# Fitting a nanobody to a DUF4440 protein

How can one binder satisfy a surface where oily and charged side chains lie close together? The site on this DUF4440 domain-containing protein from Bacteroidota mixes aromatic and aliphatic residues with acids and bases. Covering the former sheds water favorably, while burying a charge without a partner is costly. All structures and outcomes here are predictions from a structural model, plausible but untested.

Target sequence: MKYFFVLILLGSLTANAQKEEENVKTPIQALFDGMRKADTALMRSSFAPNAQLQTIAKNKEGQMIVRSENIEEFIVSVAKAKEGALDERIKYDAIKIDADLASVWTPYQFYYNSAFSHCGVNSFQLVRLNGQWKIQYIIDTRRKQGCEGQ

Starting nanobody: QVQLQESGGGLVQPGGSLRLSCAASGFTPTIIAMGWFRQAPGKEREFVAASNSVAGSTNYADSVKGRFTISTDNAKNTVYLQMNSLNSGDTAVYYCAAKDSVRGSVTDPDWYDYWGQGTQVTVSS

In silico complex, binder last:
């Protein structure tokens, strides 16, 4: 009796942890599905209020800098794309969850009109607000060489 | 690797016209936007014009609207800048640039992945 109740409790905790990982993936999938579909409402739904989007890149002098991007300008730039033109393909290498905070590490490859363009990693910070996970912060890398499978 | 080569710069009198060309070579099917920037001595590089293939749109700096026209020839992988009614404020090195990402403003030079070496435009009376 005691061991049976303990096993049921542990199974429920494991199932709840797996469900929470899927819930964390939802806004990330919404972002990239939205880009792929040129669906700006879907993209917008993925972000928390006042979320930040940054990139580590080289400037024209070859110096490493961090660029901040206006999220609404990014979303609007997608609005007129042909469906399927903007295709970011990701893997979920790590998902870490603590209460209402999640960190997700996604290696990516970006394709434009089915042609390989560049790769890198997205580093996500997500927050759970009113029971829903939203993207609070993204910073990424980008490169054209050293990309897996390319 | 994408390579960009500008041509068409030179010396012109005020009120005159020039047409700049920028030919892209290498692997170009991933270029989302191409643009022109310029830099005068002692100033920051500034946006002039861009053509965005995703949006099918063009953008111009306020200082050149109505005088400059950007156009493309996709068969030649070439972007053009027709510059009319030139004045001394247009004297600069003009750079062609291209970007592979929909991210970042087309007016921000730090979001462009490829750059030409520049062509000098001099407007003198």
């Amino acid at each position: 009796m005691k061991y049976f109740f303990v096993l049921i409790l542990l199974g429920s905790l494991t199932a709840n942890a797996q469900k929470e990982e899927e819930n964390v993936k939802t806004p990330i999938q919404a972002l990239f599905d939205g880009m792929r579909k040129a669906d700006t409402a879907l993209m917008r739904s993925s972000f928390a209020p006042n979320a930040q989007l940054q990139t580590i890149a080289k400037n024209k002098e070859g110096q490493m800098i961090v660029r901040s991007e206006n999220i609404e300008e990014f979303i609007v730039s997608v609005a007129k794309a042909k469906e399927g033109a903007l295709d970011e393909r990701i893997k979920y290498d790590a998902i870490k969850i603590d209460a209402d905070l999640a960190s997700v590490w996604t290696p990516y490859q970006f394709y434009y009109n089915s042609a390989f363009s560049h790769c890198g990693v997205n580093s996500f910070q997500l927050v759970r607000l009113n029971g829903q996970w939203k993207i609070q912060y993204i910073i990424d890398t980008r490169r054209k060489q050293g990309c897996e499978g390319q | 690797q994408v390579q960009l080569q500008e041509s068409g710069g030179g010396l012109v009198q005020p009120g005159g016209s020039l047409r700049l060309s920028c030919a892209a070579s290498g692997f170009t099917p991933t270029i989302i936007a191409m643009g022109w920037f310029r830099q005068a001595p002692g100033k920051e590089r500034e946006f002039v014009a861009a053509s965005n293939s995703v949006a099918g749109s063009t953008n111009y700096a306020d200082s050149v609207k109505g005088r400059f026209t950007i156009s493309t020839d996709n068969a030649k992988n070439t972007v053009y800048l027709q510059m009319n009614s030139l004045n001394s404020g247009d004297t600069a090195v003009y750079y062609c640039a291209a970007k592979d990402s929909v991210r970042g403003s087309v007016t921000d030079p730090d979001w462009y992945d490829y750059w030409g070496q520049g062509t000098q435009v001099t407007v003198s009376s």

Numbering is sequential along each chain, not by an antibody scheme. Every change is in the binder, and each mutant is built on and compared with the baseline, the best design so far.

## The CDR loops and target R67

What happens with P29K in CDR1 and G104M, D108E and D110T in CDR3?

Result: The mutant ranks far worse, and the model cannot place it reliably. In the baseline, binder D108 and D110 form salt bridges with target R67, P29 rests on target A115, and the G104 backbone hydrogen-bonds to target E69. Losing an acid or a flexible glycine could hurt, but the causes cannot be separated.

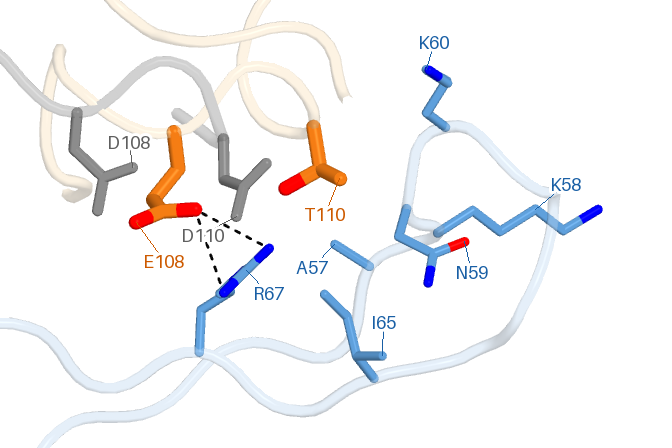
Binder D110T and D108E near target R67, with old side chains gray, new ones orange and target residues blue. Here and below, any dashes link polar atoms that lie close in one sampled model; a bond that most other predictions lack is treated as absent in the text.

How does I32D in CDR1 fare with D110P in CDR3?

Result: It scores far below the baseline, with no dependable binding arrangement. Aspartate puts a charge where binder I32 lay against target Y112, while proline removes the acid facing target R67 and constrains the backbone. Either is a plausible cause.

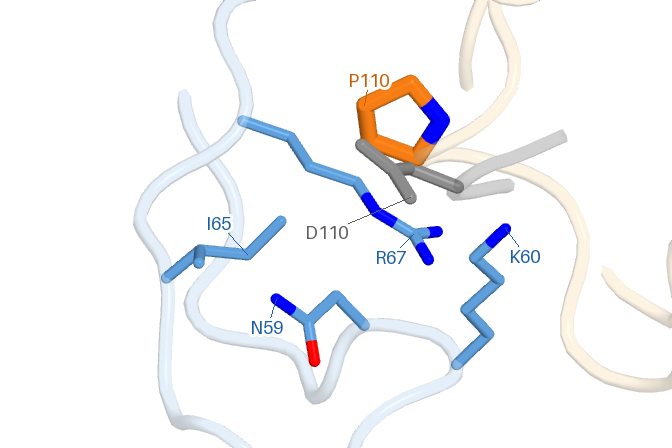
Binder D110P near target N59, I65 and R67.

## Between target F74 and Y112

What follows from P29K and I31L in CDR1, V54L in CDR2 and R103Y in CDR3?

Result: This mutant ranks better and becomes the baseline, carrying all four changes forward. Binder R103 formed salt bridges with target E69 and D140. Tyrosine gives these up but lies against target L53, T55, E69 and F74 and hydrogen-bonds to D140. A ring with a polar tip may suit this partly oily hollow.

Binder L54 keeps valine's contacts with target A81 and L86 and meets target Y112 through a backbone hydrogen bond. Binder K29 and L31 only graze the target, while F27 settles against target F116, S117 and K144. No single change can claim the gain.

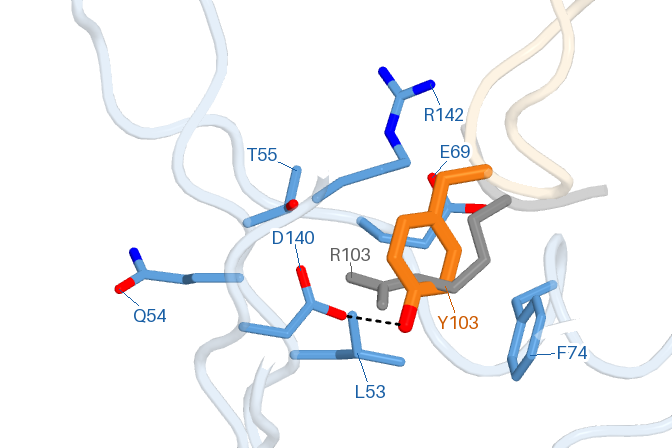
Binder R103Y among target L53, T55, E69, F74 and D140.

## CDR1 and the target strand around S117

What do T30G in CDR1 and D100E in CDR3 do?

Result: They are predicted to impair binding. Binder E100 preserves the salt bridge to target K144. G30 makes a backbone hydrogen bond to target S117 but loses threonine's packing on target Y112, A115 and S117, which may explain the decline.

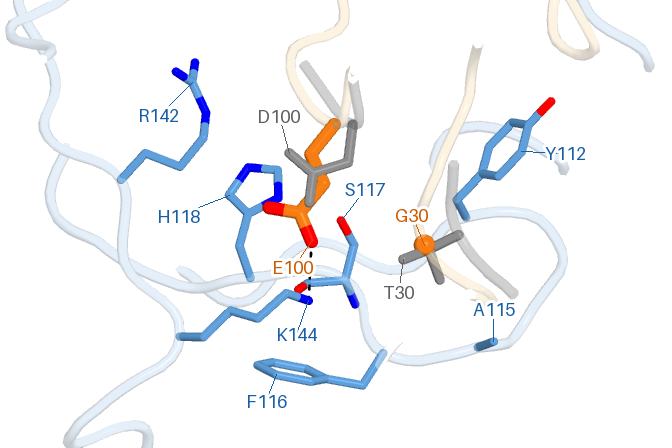
Binder D100E and T30G near target Y112, S117 and K144.

And T30W in CDR1 with D110E in CDR3?

Result: The pair ranks far worse. Binder W30 reaches target F116 and S117, but binder F27 leaves them and binder S53 loses a hydrogen bond to target Y112. Binder E110 hardly reaches target R67, which D110 held by packing and a backbone hydrogen bond. Both larger residues may disturb the fit.

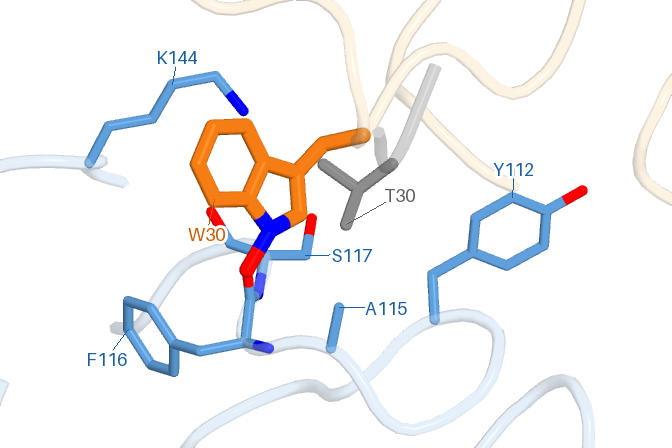
Binder T30W near target A115, F116 and S117.

What about F27E and I32L in CDR1, S53V in CDR2 and S101D in CDR3?

Result: The mutant scores below the baseline. Binder E27 and D101 gain salt bridges to target K144 and R142, and L32 still touches target Y112. However, the F27 ring is gone, V53 lacks serine's hydrogen bonds to target Y112, and binder Y103 loses its bond to target D140. The new charge pairs apparently do not repay these losses.

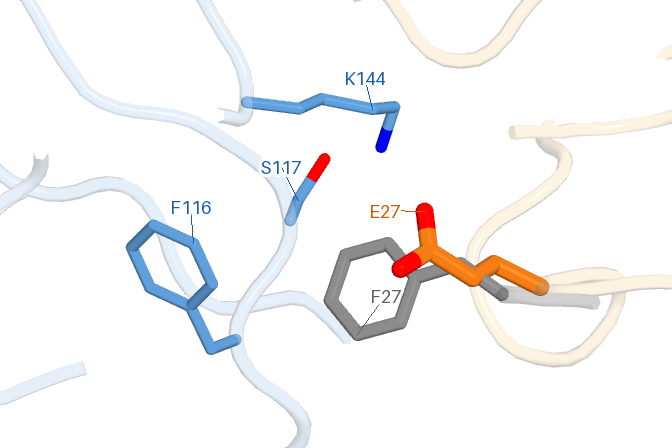
Binder F27E near target F116, S117 and K144.

## CDR2 and the middle of CDR3

How do S53T and L54I in CDR2 compare?

Result: Together they rank worse. Binder T53 retains the hydrogen bonds to target Y112. I54 keeps target A81 but trades L86 for K80 and Y112. Both new residues branch next to the backbone, which may shift the loop, though the contacts offer no clear explanation.

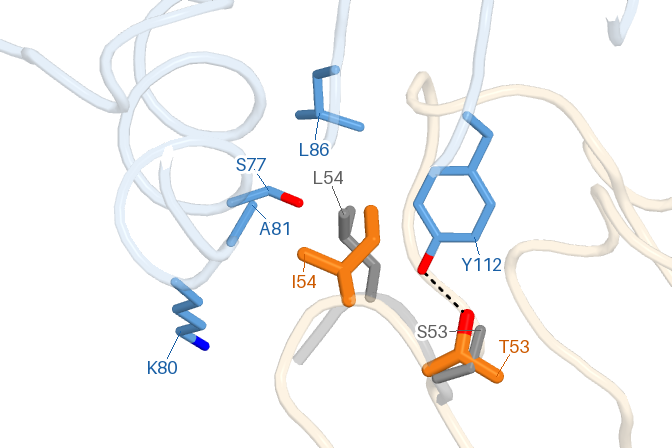
Binder L54I and S53T near target K80, A81, L86 and Y112.

What if CDR3 takes Y103R and W111Y?

Result: Predicted binding is impaired. Binder R103 recovers its salt bridges to target E69 and D140 but lacks tyrosine's contact with target T55. The smaller Y111 also leaves T55, though it hydrogen-bonds to the target S68 backbone. Binder G104 loses its bond to E69. Covering T55 may matter more than pairing charges.

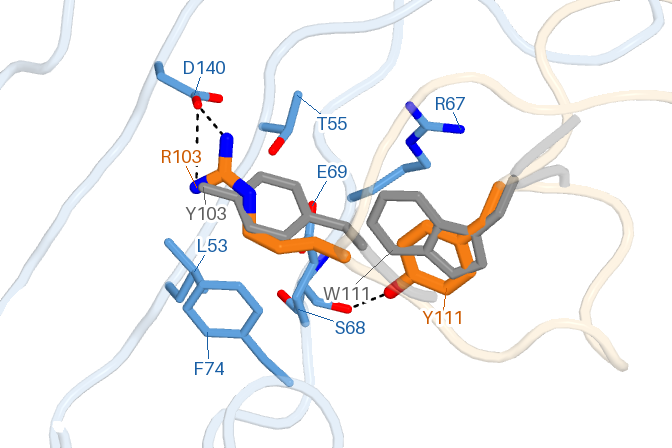
Binder Y103R and W111Y near target T55, R67, E69 and D140.

Where does T30I in CDR1 lead alongside S101R, Y103W and Y114R in CDR3?

Result: The mutant falls far below the baseline and has no trustworthy placement. Binder S101 and Y114 lay at the edge of target R142 and K144, so arginines there may be repelled. Tryptophan may also crowd the space binder Y103 filled, while I30 gives up threonine's hydroxyl.

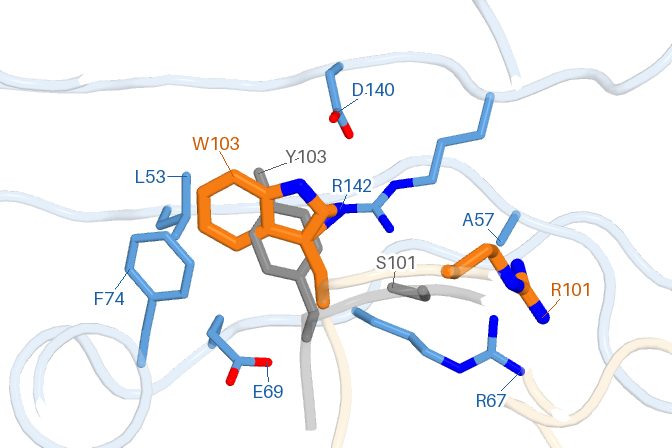
Binder Y103W and S101R near target E69, F74, D140 and R142.

What is the effect of Y103S and D110F in CDR3?

Result: This pair scores far below the baseline. Binder S103 hydrogen-bonds to target E69 but abandons tyrosine's packing and its bond to target D140. Binder F110 spreads over target A57, I65 and R67, losing the backbone bond to R67. Emptying the hollow is a likely cost, although the lost acid may contribute.

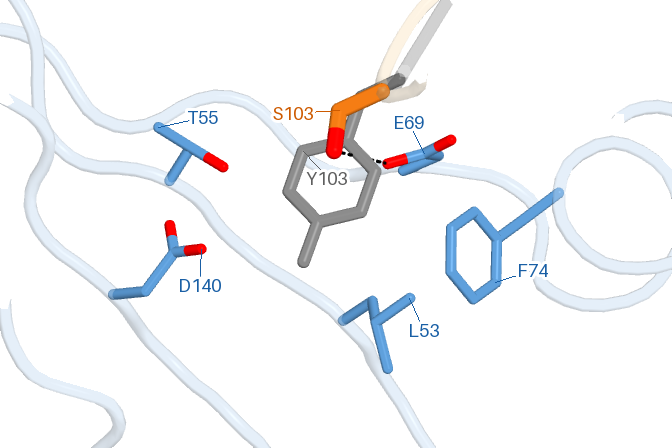
Binder Y103S near target L53, T55, E69, F74 and D140.

## CDR3 and the target's R142 edge

How does I32V in CDR1 combine with S101T, V102Y and D113M in CDR3?

Result: The combination ranks far worse, and its position on the target is uncertain. Binder V102 nestled among target F74, L86 and F110, where tyrosine may be too large. Methionine also removes the salt bridge from binder D113 to target R142. The two subtler changes cannot be judged separately.

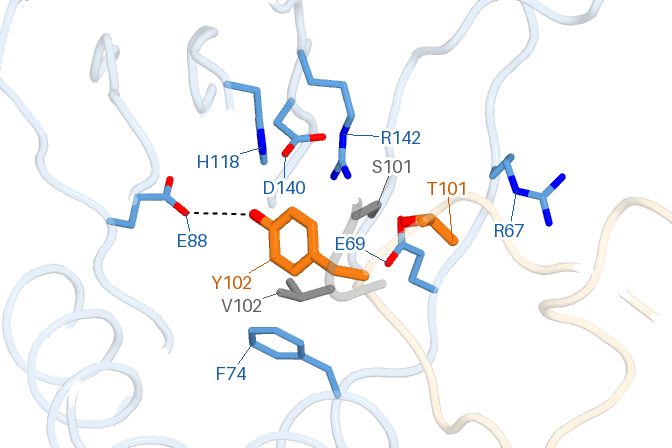
Binder V102Y and S101T near target F74, H118 and R142.

What comes of G26A in CDR1 and D100L in CDR3?

Result: The pair is predicted to improve binding, and both changes enter the baseline. Binder L100 exchanges aspartate's salt bridge to target K144 for packing on target H118. A26 only brushes K144, where glycine made no lasting contact. Binder T30 gains a backbone hydrogen bond to target S117, while F27 leaves target F116 and S117. An exposed salt bridge competes with water, so covering a ring may be worth more, though A26 could also help.

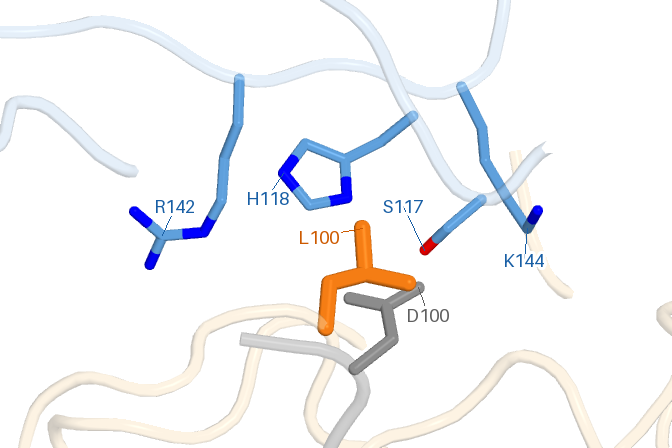
Binder D100L near target H118, R142 and K144.

What happens with L54W in CDR2 and V102Y in CDR3?

Result: The mutant ranks far worse and cannot be positioned with confidence. Binder L54 touched target S77, A81 and L86, and V102 touched target F74 and L86. Two large rings probably overfill this shared patch.

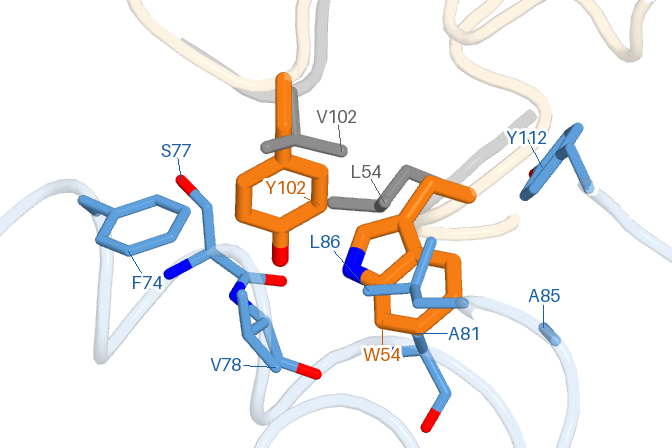
Binder L54W and V102Y, overlaid on the baseline's pose, near target F74, A81 and L86.

How do L31I in CDR1 and D113G in CDR3 fare?

Result: They score far below the baseline, without a reliable modelled complex. Binder L31 scarcely met target Y112, and isoleucine was present in the starting design. Suspicion therefore falls on D113G, which removes packing and a salt bridge with target R142 and may loosen the loop.

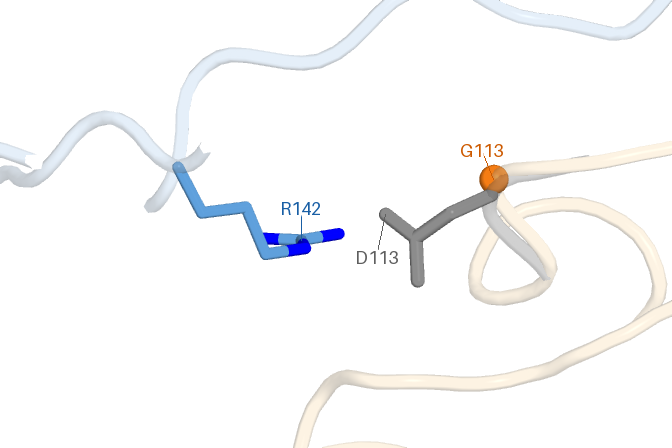
Binder D113G, overlaid on the baseline's pose, near target R142.

## The loops around target Y112 and D140

What about S53F in CDR2 with L100I, Y103F and D113Q in CDR3?

Result: The mutant ranks far worse, with its placement unresolved. It removes the binder hydroxyls that bonded to target Y112 and D140, neutralizes the partner of target R142, and reshapes the side chain on target H118. Any of these could contribute.

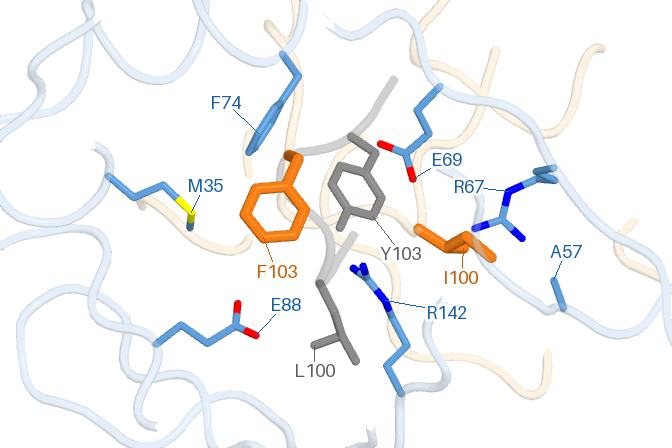
Binder Y103F and L100I near target E69, F74 and R142.

What follows from L31A and I32M in CDR1 with G104Q and D108V in CDR3?

Result: They are predicted to impair binding greatly. Binder M32 adds target F110 to its Y112 contact, while positions 31 and 108 remain peripheral. Binder Q104 bonds through its backbone to target S77 instead of E69, and Y103 loses target T55 and its hydrogen bond to D140. Replacing glycine may have reshaped CDR3.

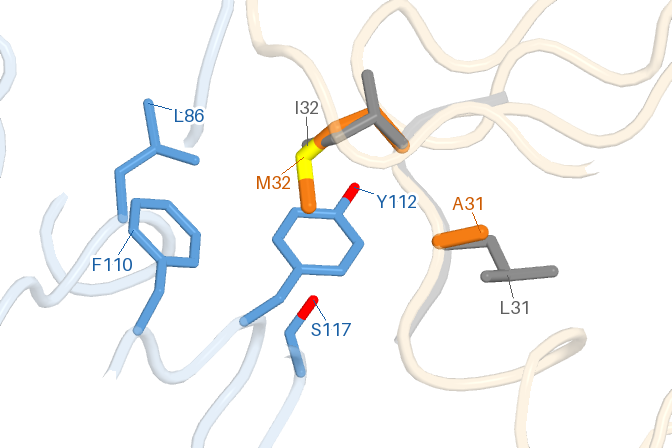
Binder I32M and L31A near target F110 and Y112.

## The whole interface

The best design carries G26A, P29K, I31L, V54L, D100L and R103Y. It ranks far better than the start, with a confidently predicted interface.

Final nanobody: QVQLQESGGGLVQPGGSLRLSCAASAFTKTLIAMGWFRQAPGKEREFVAASNSLAGSTNYADSVKGRFTISTDNAKNTVYLQMNSLNSGDTAVYYCAAKLSVYGSVTDPDWYDYWGQGTQVTVSS

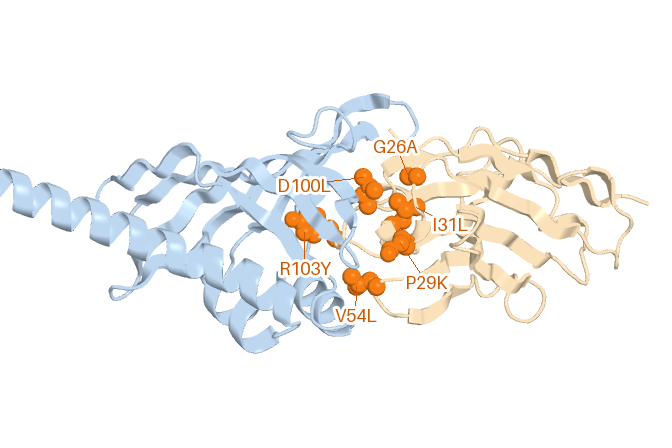
The final complex, with the target pale blue, the binder pale orange and side chains that differ from the start as orange spheres.

What does this target want? Since changes always come in groups, the preferences are inferences. The predictions favor a binder tyrosine at 103, covering target L53, T55 and F74 and hydrogen-bonding to D140, followed by G104 with its backbone on target E69. They favor moderate aliphatic side chains: binder L54 and V102 around target L86, I32 on target Y112 and L100 on target H118. Small polar residues suit binder positions 53 and 30, with serine facing target Y112 and threonine facing target S117. Binder D110 and W111 hold target R67, and D113 pairs with target R142.

The predictions disfavor bulky rings at binder positions 30, 54 and 102, a small residue at 103, and replacing G104, D110 or D113. Extra salt bridges do not appear to compensate for lost packing and hydrogen bonds.